Tuning a minibinder against an HpcH/HpaI aldolase/citrate lyase domain-containing protein

The surface this binder covers is a patch of helices and adjoining loops, where aliphatic side chains lie among polar and charged ones. It belongs to an HpcH/HpaI aldolase/citrate lyase domain-containing protein from Gammaproteobacteria, and the 94-residue binder meets it with two helices.

Target sequence: MNKQAKSWLFVAGHHRQRLAQAIDAQPAVLVVDLEEFTPRQEKEAACRIFAEVAALCRRRSIGCAIRLDRLAQGGEAQLAEIAAAGPDAVFLPQIEEARQLIELDVLMTRHGLAATAIVPTIESRLGLAQLESILTATNRVNAALLGSGDLSLDMGIAADPRRMAQLLPLRRQFIDGCRRHGVEAIDGPWPKNIGEDQFPGDCEHSLRAGYRSRCAITPEQVRYWQSLNVCNEHRNDHLTLWSK

Starting binder: MTVEEYLEAIKIYLELFKKLKKLIKKVYKEIKKQKKKVKKNKDSEDYEDDKEELEDLEEYYKILKMQLKKLKNSIVIVVGLLKEEIEKEEKKKN

In silico complex, binder last:
Amino acid sequence: MNKQAKSWLFVAGHHRQRLAQAIDAQPAVLVVDLEEFTPRQEKEAACRIFAEVAALCRRRSIGCAIRLDRLAQGGEAQLAEIAAAGPDAVFLPQIEEARQLIELDVLMTRHGLAATAIVPTIESRLGLAQLESILTATNRVNAALLGSGDLSLDMGIAADPRRMAQLLPLRRQFIDGCRRHGVEAIDGPWPKNIGEDQFPGDCEHSLRAGYRSRCAITPEQVRYWQSLNVCNEHRNDHLTLWSK
Amino acid sequence: MTVEEYLEAIKIYLELFKKLKKLIKKVYKEIKKQKKKVKKNKDSEDYEDDKEELEDLEEYYKILKMQLKKLKNSIVIVVGLLKEEIEKEEKKKN
């Protein structure tokens, strides 16, 4: 059996219709986003909706995760409110230090989340420099996300579709680091509604680097990425290996 | 987080550490046993299956050792957080 590429689809947490449409796209994991995609005034409502979304994901055999705000900036209260829903994973943005993950680990244990994973988002040069300590901070880390948008900003790279190609060395560095520590690397998102004709080519770069997981922000990206095989029957064709 | 909450986390981590060490020792013994079986059955039709099982055990052992390292890191970090919280509470008393 060929293994399909896995999409991690990020969706604003307050739009019930968009959440239903996202579930219908059948991503490997739905990530309800309380951070970037949910306006401040909607975050409490999104927390109240989450249990319902998690239940729908379970019925459809879709992984269910949530991205919190930073713990000091509202994330702790968000965790307390959604913990009873039992997410499969919790994402934290802007991770640059291992201690940020231990703080979340302690809180999750207090709330009875014994089986819930932590997925750090690495989106700065400092986070990349601290990658080993971050990935080895706690056993809850089984995947990590490269936040390519914020990483581009940190590096002063123009916000256009070609930024993903400029990030290729760091995308390779990131997955190499994740592999060394048994962590699934999630490649960063392609921008919504910009340069969509270039997305397939960038997915080829992701696959050549060894990515099996990628962040998606639209159903179309989910359908395209998950149509790809991460295990080629002729993977040992030495010409394919030498192409990159 | 309070001093009491960090102390409770440390207790949980130490309990997990003891359990993981016992599991690692058990798997190590299973690896030694499987290595003997592979050597004994070198000329049998089961040889390739026995080798695959050994490889699976060795990969599992490697994963467990990585998990132990991560758990040690967790303990070091949370002890540091505990120390900071104790110092913070001592300053409030003054």

All structures and binding effects here are computed by a prediction model, not measured in a lab. Each mutant is built on and compared with the template, meaning the best design so far. Substitutions are always in the binder.

1. I12A and Y13S shrink two helix 1 residues: I12 rests on target T109, and Y13 lies against target D105 and hydrogen-bonds to it. Predicted binding is about the same, so the template stays. A12 only grazes T109 and S13 has no lasting contact, while binder E52 gains a salt bridge to target R235. The old contacts seem dispensable, or are offset elsewhere.

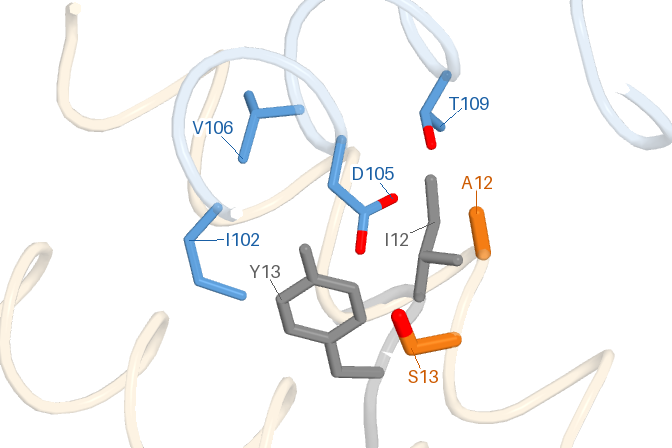
Y13S and I12A near target D105 and T109, with old side chains gray, new ones orange and target residues blue. Each close-up shows one of several predicted models, with close polar atoms joined by dashes; the text goes by what most predictions agree on, which may be fewer bonds.

2. M66H, Q67T, K69N and S74W all fall in helix 2. M66 touches target H181, Q67 and S74 hydrogen-bond to target N139 and A137 respectively, and K69 has no regular partner. Predicted binding is far weaker, and the mutant cannot be placed reliably. Tryptophan may not fit where serine approaches the target backbone, though any of the four could contribute.

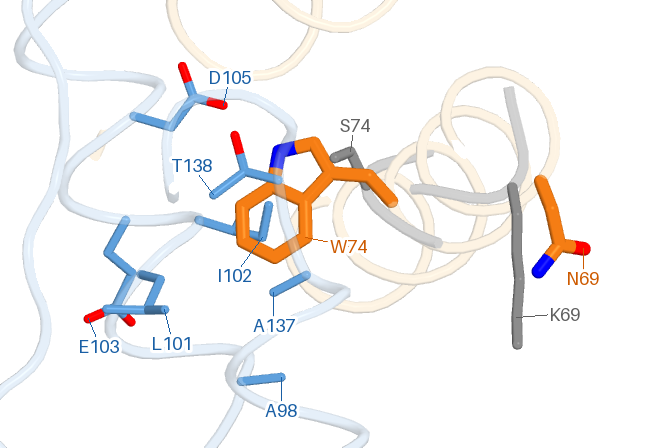
S74W and K69N overlaid on the template's pose, near target I102, A137 and T138.

3. M66H returns with S74L, I77L and V78A. Besides the H181 and A137 contacts just described, this involves I77, lying against target R99, I102 and A137, and V78, also on I102. The mutant has much weaker predicted binding and no dependable docking. Crowding at position 74 is again plausible, but the shared M66H is also a suspect.

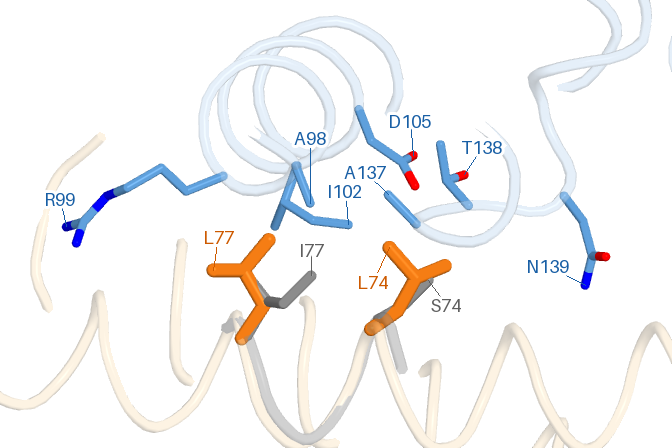
S74L and I77L superimposed on the template's pose, beside target R99, I102 and A137.

4. L71Y enlarges a residue that just brushes target N139, and N73G removes a side chain at a position hydrogen-bonded to target T136, including its backbone. Predicted binding becomes far weaker, leaving the binding mode uncertain. Glycine lacks the amide and tends to destabilize helices, while tyrosine could crowd the target loop.

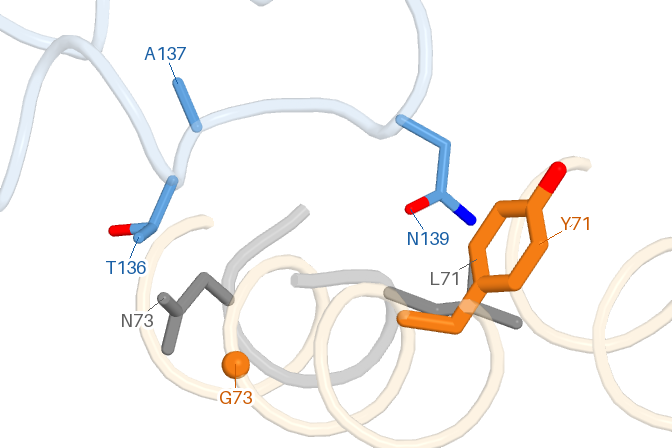
N73G and L71Y with target T136, A137 and N139.

5. K70L replaces a lysine lying across target T136, T138 and N139, and V78D puts an acid where valine meets target I102. The result is much weaker predicted binding, with no trustworthy placement. A carboxylate beside isoleucine is probably costly, and leucine may suit the polar loop poorly.

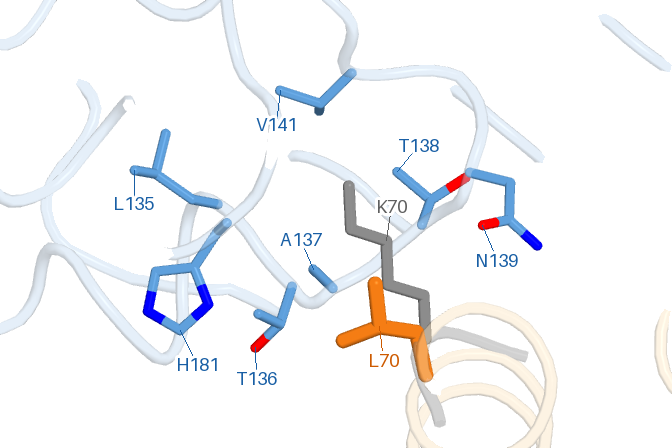
K70L laid over the template's pose, with target T136, T138 and N139.

6. Q67L, K69S, N73W and L81Q come together. Q67 and N73 hydrogen-bond to target N139 and T136, K69 is unengaged, and L81 covers target I102. Binding is predicted to be far weaker, and no clear complex emerges. Losing the small amide at 73 is one possible cause, and making position 81 polar is another.

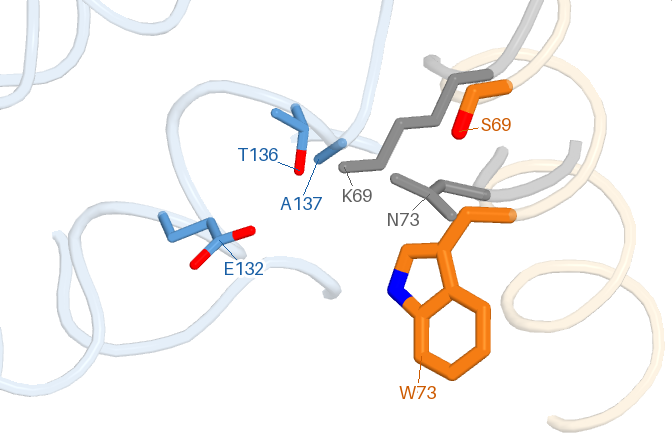
N73W and K69S on the template's pose, near target E132, T136 and A137.

7. E5D shortens the acid paired with target R110, while Y13F, Q67I and N73F remove polar groups facing target D105, N139 and T136. Predicted binding is much weaker, without a reliable orientation. Glycine, tryptophan and phenylalanine at 73 have now all accompanied large losses, which suggests that asparagine matters, although it is never changed alone.

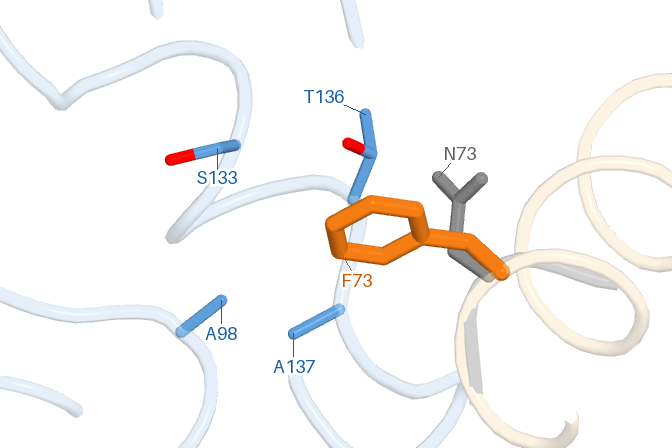
N73F overlaid on the template's pose, beside target T136 and A137.

8. E5D is now paired with L71A. E5 leans on target R110 and forms a salt bridge with it, and L71 skims target N139. Predicted binding is stronger, and this mutant becomes the template. D5 keeps the salt bridge, the A71 backbone hydrogen-bonds to N139, and binder L16 reaches N139 too, though binder A9 and Q67 lose some packing. Alanine may let the loop settle closer, but neither substitution is tested alone.

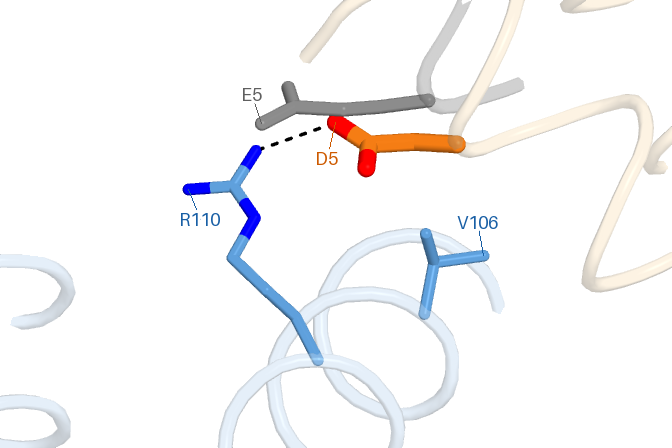
E5D with target V106 and R110.

9. E59D shortens a residue resting on target R235, and S74L replaces the serine bonded to the backbone of target A137. Far weaker predicted binding follows, with no credible docking. Leucine is the likelier cause, since it has no hydroxyl and adds bulk where the two backbones meet.

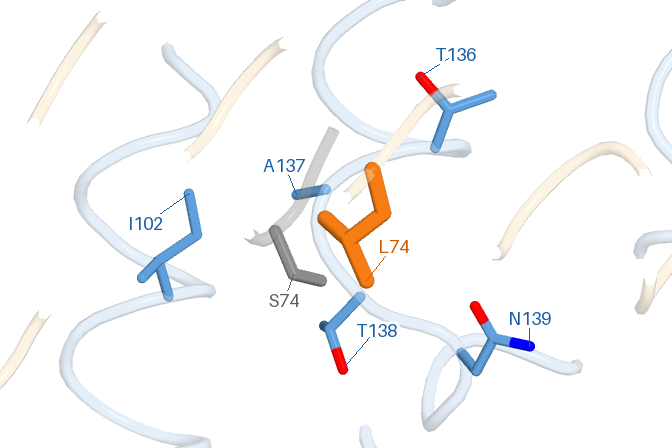
S74L among target I102, A137, T138 and N139.

10. E59D is tried with M66F, at a methionine touching target H181 and G182. Predicted binding is essentially unchanged, and neither is kept. D59 forms a salt bridge with target R235 and F66 extends to target R180, but binder S74 loses its backbone-to-backbone bond. Since E59D is tolerated here, S74L probably explains the previous result.

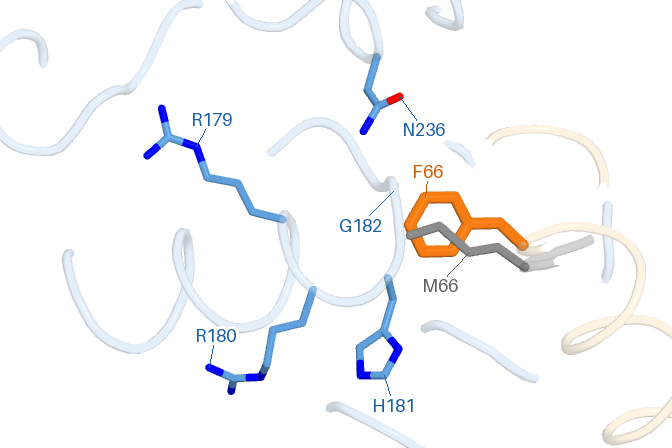
M66F beside target R180, H181 and G182.

11. M1P, M66F, I77L and V78A span the interface. On the target, M1 touches E103, V106 and L107; M66 meets H181 and G182; I77 meets R99, I102 and A137; and V78 meets I102. This mutant shows stronger predicted binding, so all four enter the template. P1 retains V106 and L107, F66 adds R180, L77 trades R99 for target A98, and A78 nearly leaves I102. Better hydrophobic fit is a reasonable guess, but the credit belongs to the set.

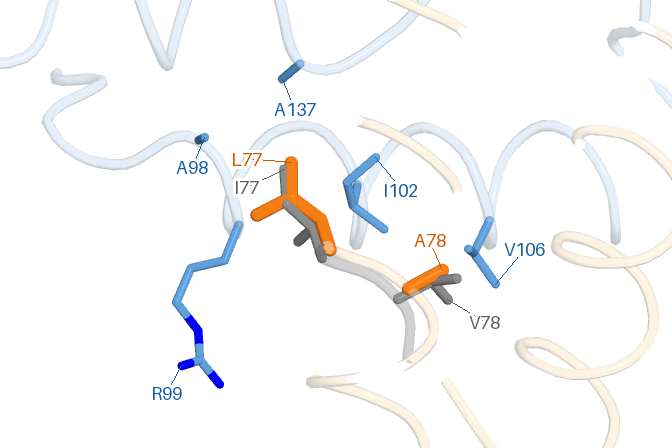
I77L and V78A near target A98, R99, I102 and A137.

12. A9Q, I12V, Y60W and A71K alter residues that respectively touch target V106, graze T109, rest on L239 and hydrogen-bond to N139. Predicted binding comes out weaker. Q9 gains hydrogen bonds to target D105 and T109, yet W60 leaves L239, K71 loses the backbone bond, and binder L16 and F66 lose packing. The new polar contacts apparently cannot make up for a looser fit elsewhere.

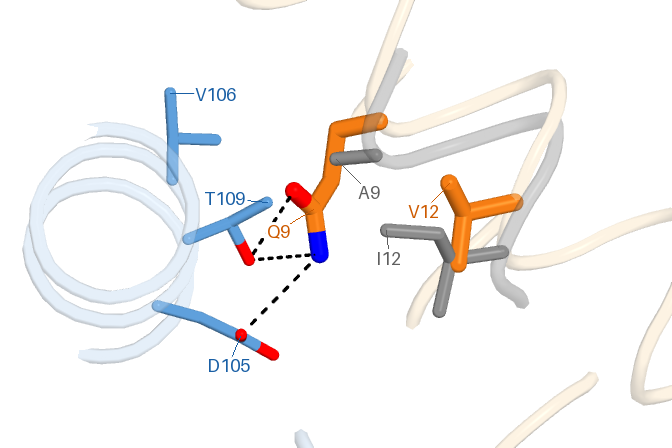
A9Q and I12V facing target D105, V106 and T109.

13. E52D and E59D shorten two helix 2 acids, of which only E59 has a steady contact, with target L239. Predicted binding hardly moves, and the template stands. Neither aspartate holds on to the target, suggesting that the E59 contact contributes little.

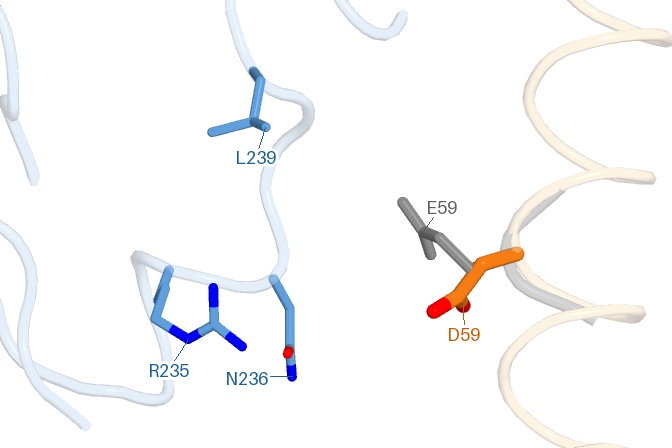
E59D near target R235, N236 and L239.

14. P1M, K70D, N73K and E84K restore one residue and alter three charges. P1 sits on target V106 and L107, K70 lies along the target loop and bonds to the V141 backbone, N73 bonds to target T136, and E84 pairs with target R99. Predicted binding is far weaker, with no convincing arrangement. Aspartate cannot donate hydrogen bonds as lysine does, K84 may repel R99, and the amide at 73 is gone, so several causes are plausible.

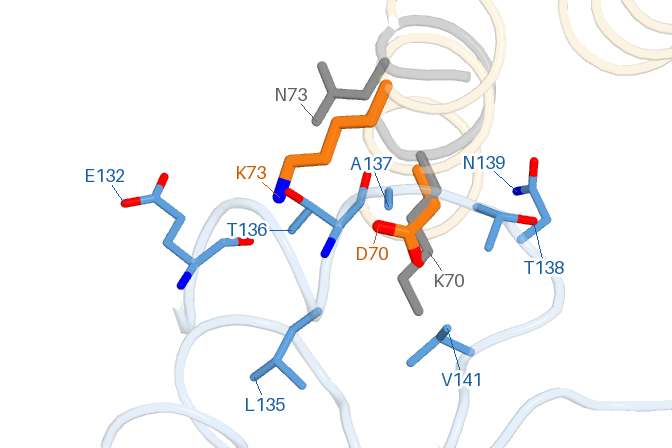
K70D and N73K placed on the template's pose, with target T136, N139 and V141.

15. Y13F removes the hydroxyl directed at target D105, and E59D shortens the acid on target L239. There is no real change in predicted binding, so neither carries forward. F13 still lies against D105 without the hydrogen bond, while binder E52 and D56 pick up target R235. As with Y13S, the tyrosine's bond looks optional.

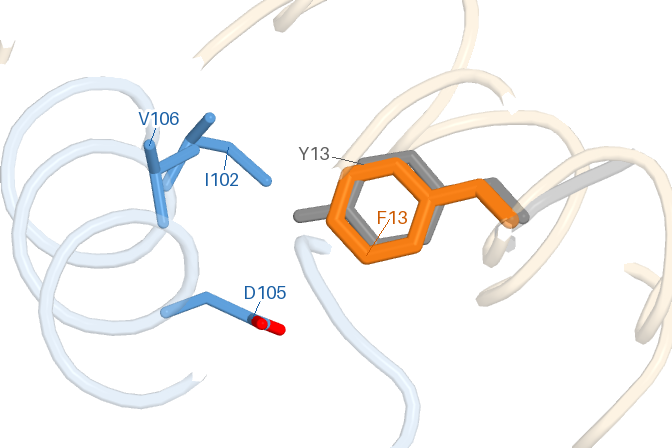
Y13F with target I102, D105 and V106.

16. E55D, at a residue with no stable partner, joins E59D at the contact with target L239. Predicted binding stays level and the template is retained. D55 only brushes target R235 and D59 is free, consistent with a forgiving edge of the interface.

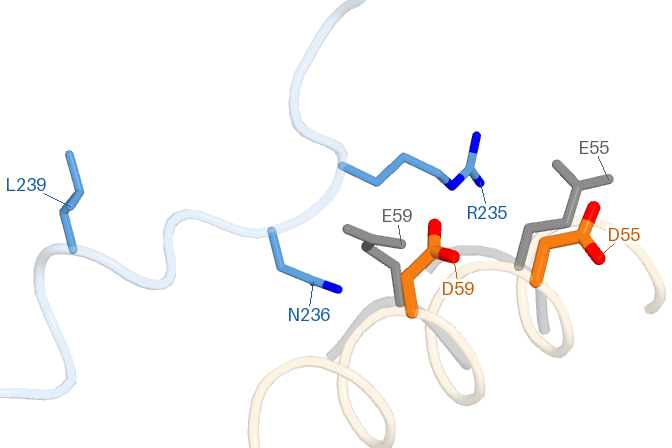
E59D and E55D beside target R235, N236 and L239.

17. E52D and E55D trim two glutamates that make no persistent target contact. The mutant roughly matches the template in predicted binding and is not adopted. D52 now rests on target R235 and D55 skims it, so acid length seems unimportant here.

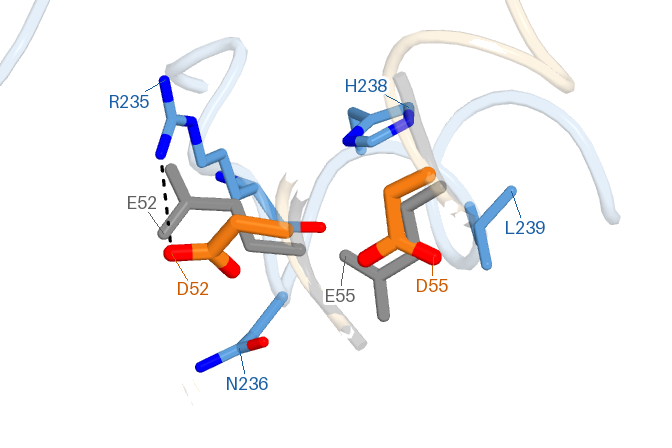
E55D and E52D near target R235, H238 and L239.

18. K70R, L77F, L81K and E84D run along helix 2. K70 holds the target loop, L77 touches target A98, I102 and A137, L81 covers target R99 and I102, and E84 pairs with R99. Predicted binding is much weaker, and the binder sits differently. R70 moves to target A115, F77 to A137 through N139, and K81 to the T136 backbone, while D84 is unpaired. Added bulk and charge may spoil the fit around I102.

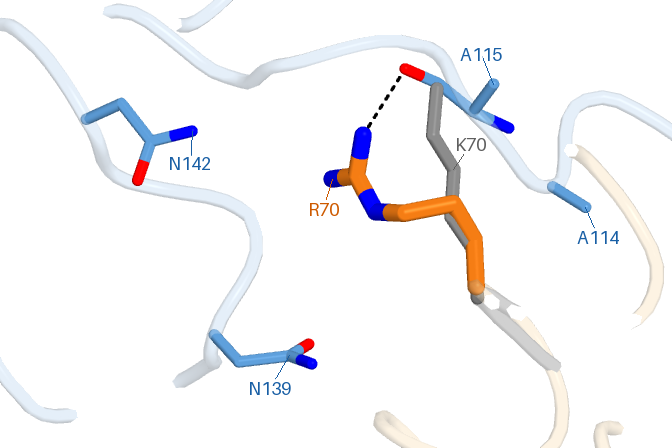
K70R with the template laid onto the mutant's pose, near target A114, A115, N139 and N142.

The best design is mutant 11, carrying M1P, E5D, M66F, L71A, I77L and V78A. Its predicted binding is far stronger than that of the starting binder, and its interface is modelled with confidence.

Final binder: PTVEDYLEAIKIYLELFKKLKKLIKKVYKEIKKQKKKVKKNKDSEDYEDDKEELEDLEEYYKILKFQLKKAKNSIVLAVGLLKEEIEKEEKKKN

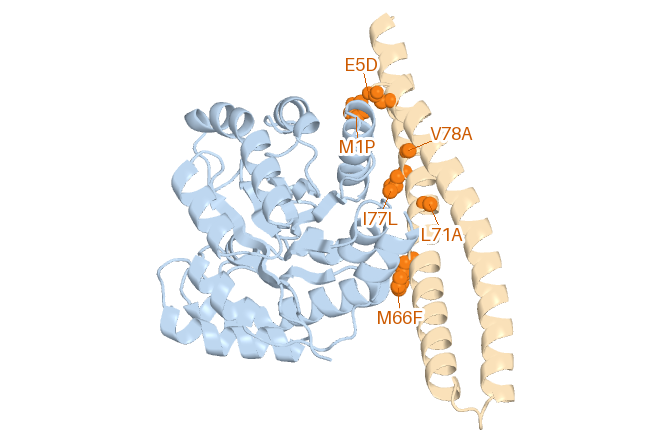
The final complex, with the target pale blue, the binder pale orange and side chains that differ from the start as orange spheres.

The predictions favor a close, polar fit to target T136 through V141. On the binder, that means lysine at 70, asparagine at 73, serine at 74 and a small residue such as alanine at 71. The case against bulk is clearest at 74, while the other preferences rest on combined substitutions.

Next to this, they favor aliphatic cover for target I102 from binder L77 and L81, with F66 against target R180 through G182 and P1 on target V106 and L107. Binder acids D5 and E84 pair with target R110 and R99. Binder positions 12 and 13 are more permissive, and either acid serves at 52, 55 and 59.

The changes to avoid, judging by the mutants with weaker predicted binding, are large side chains at binder 71 or 74, replacement of K70 or N73, charged or polar groups at 78 and 81 facing target I102, and a positive charge opposite target R99.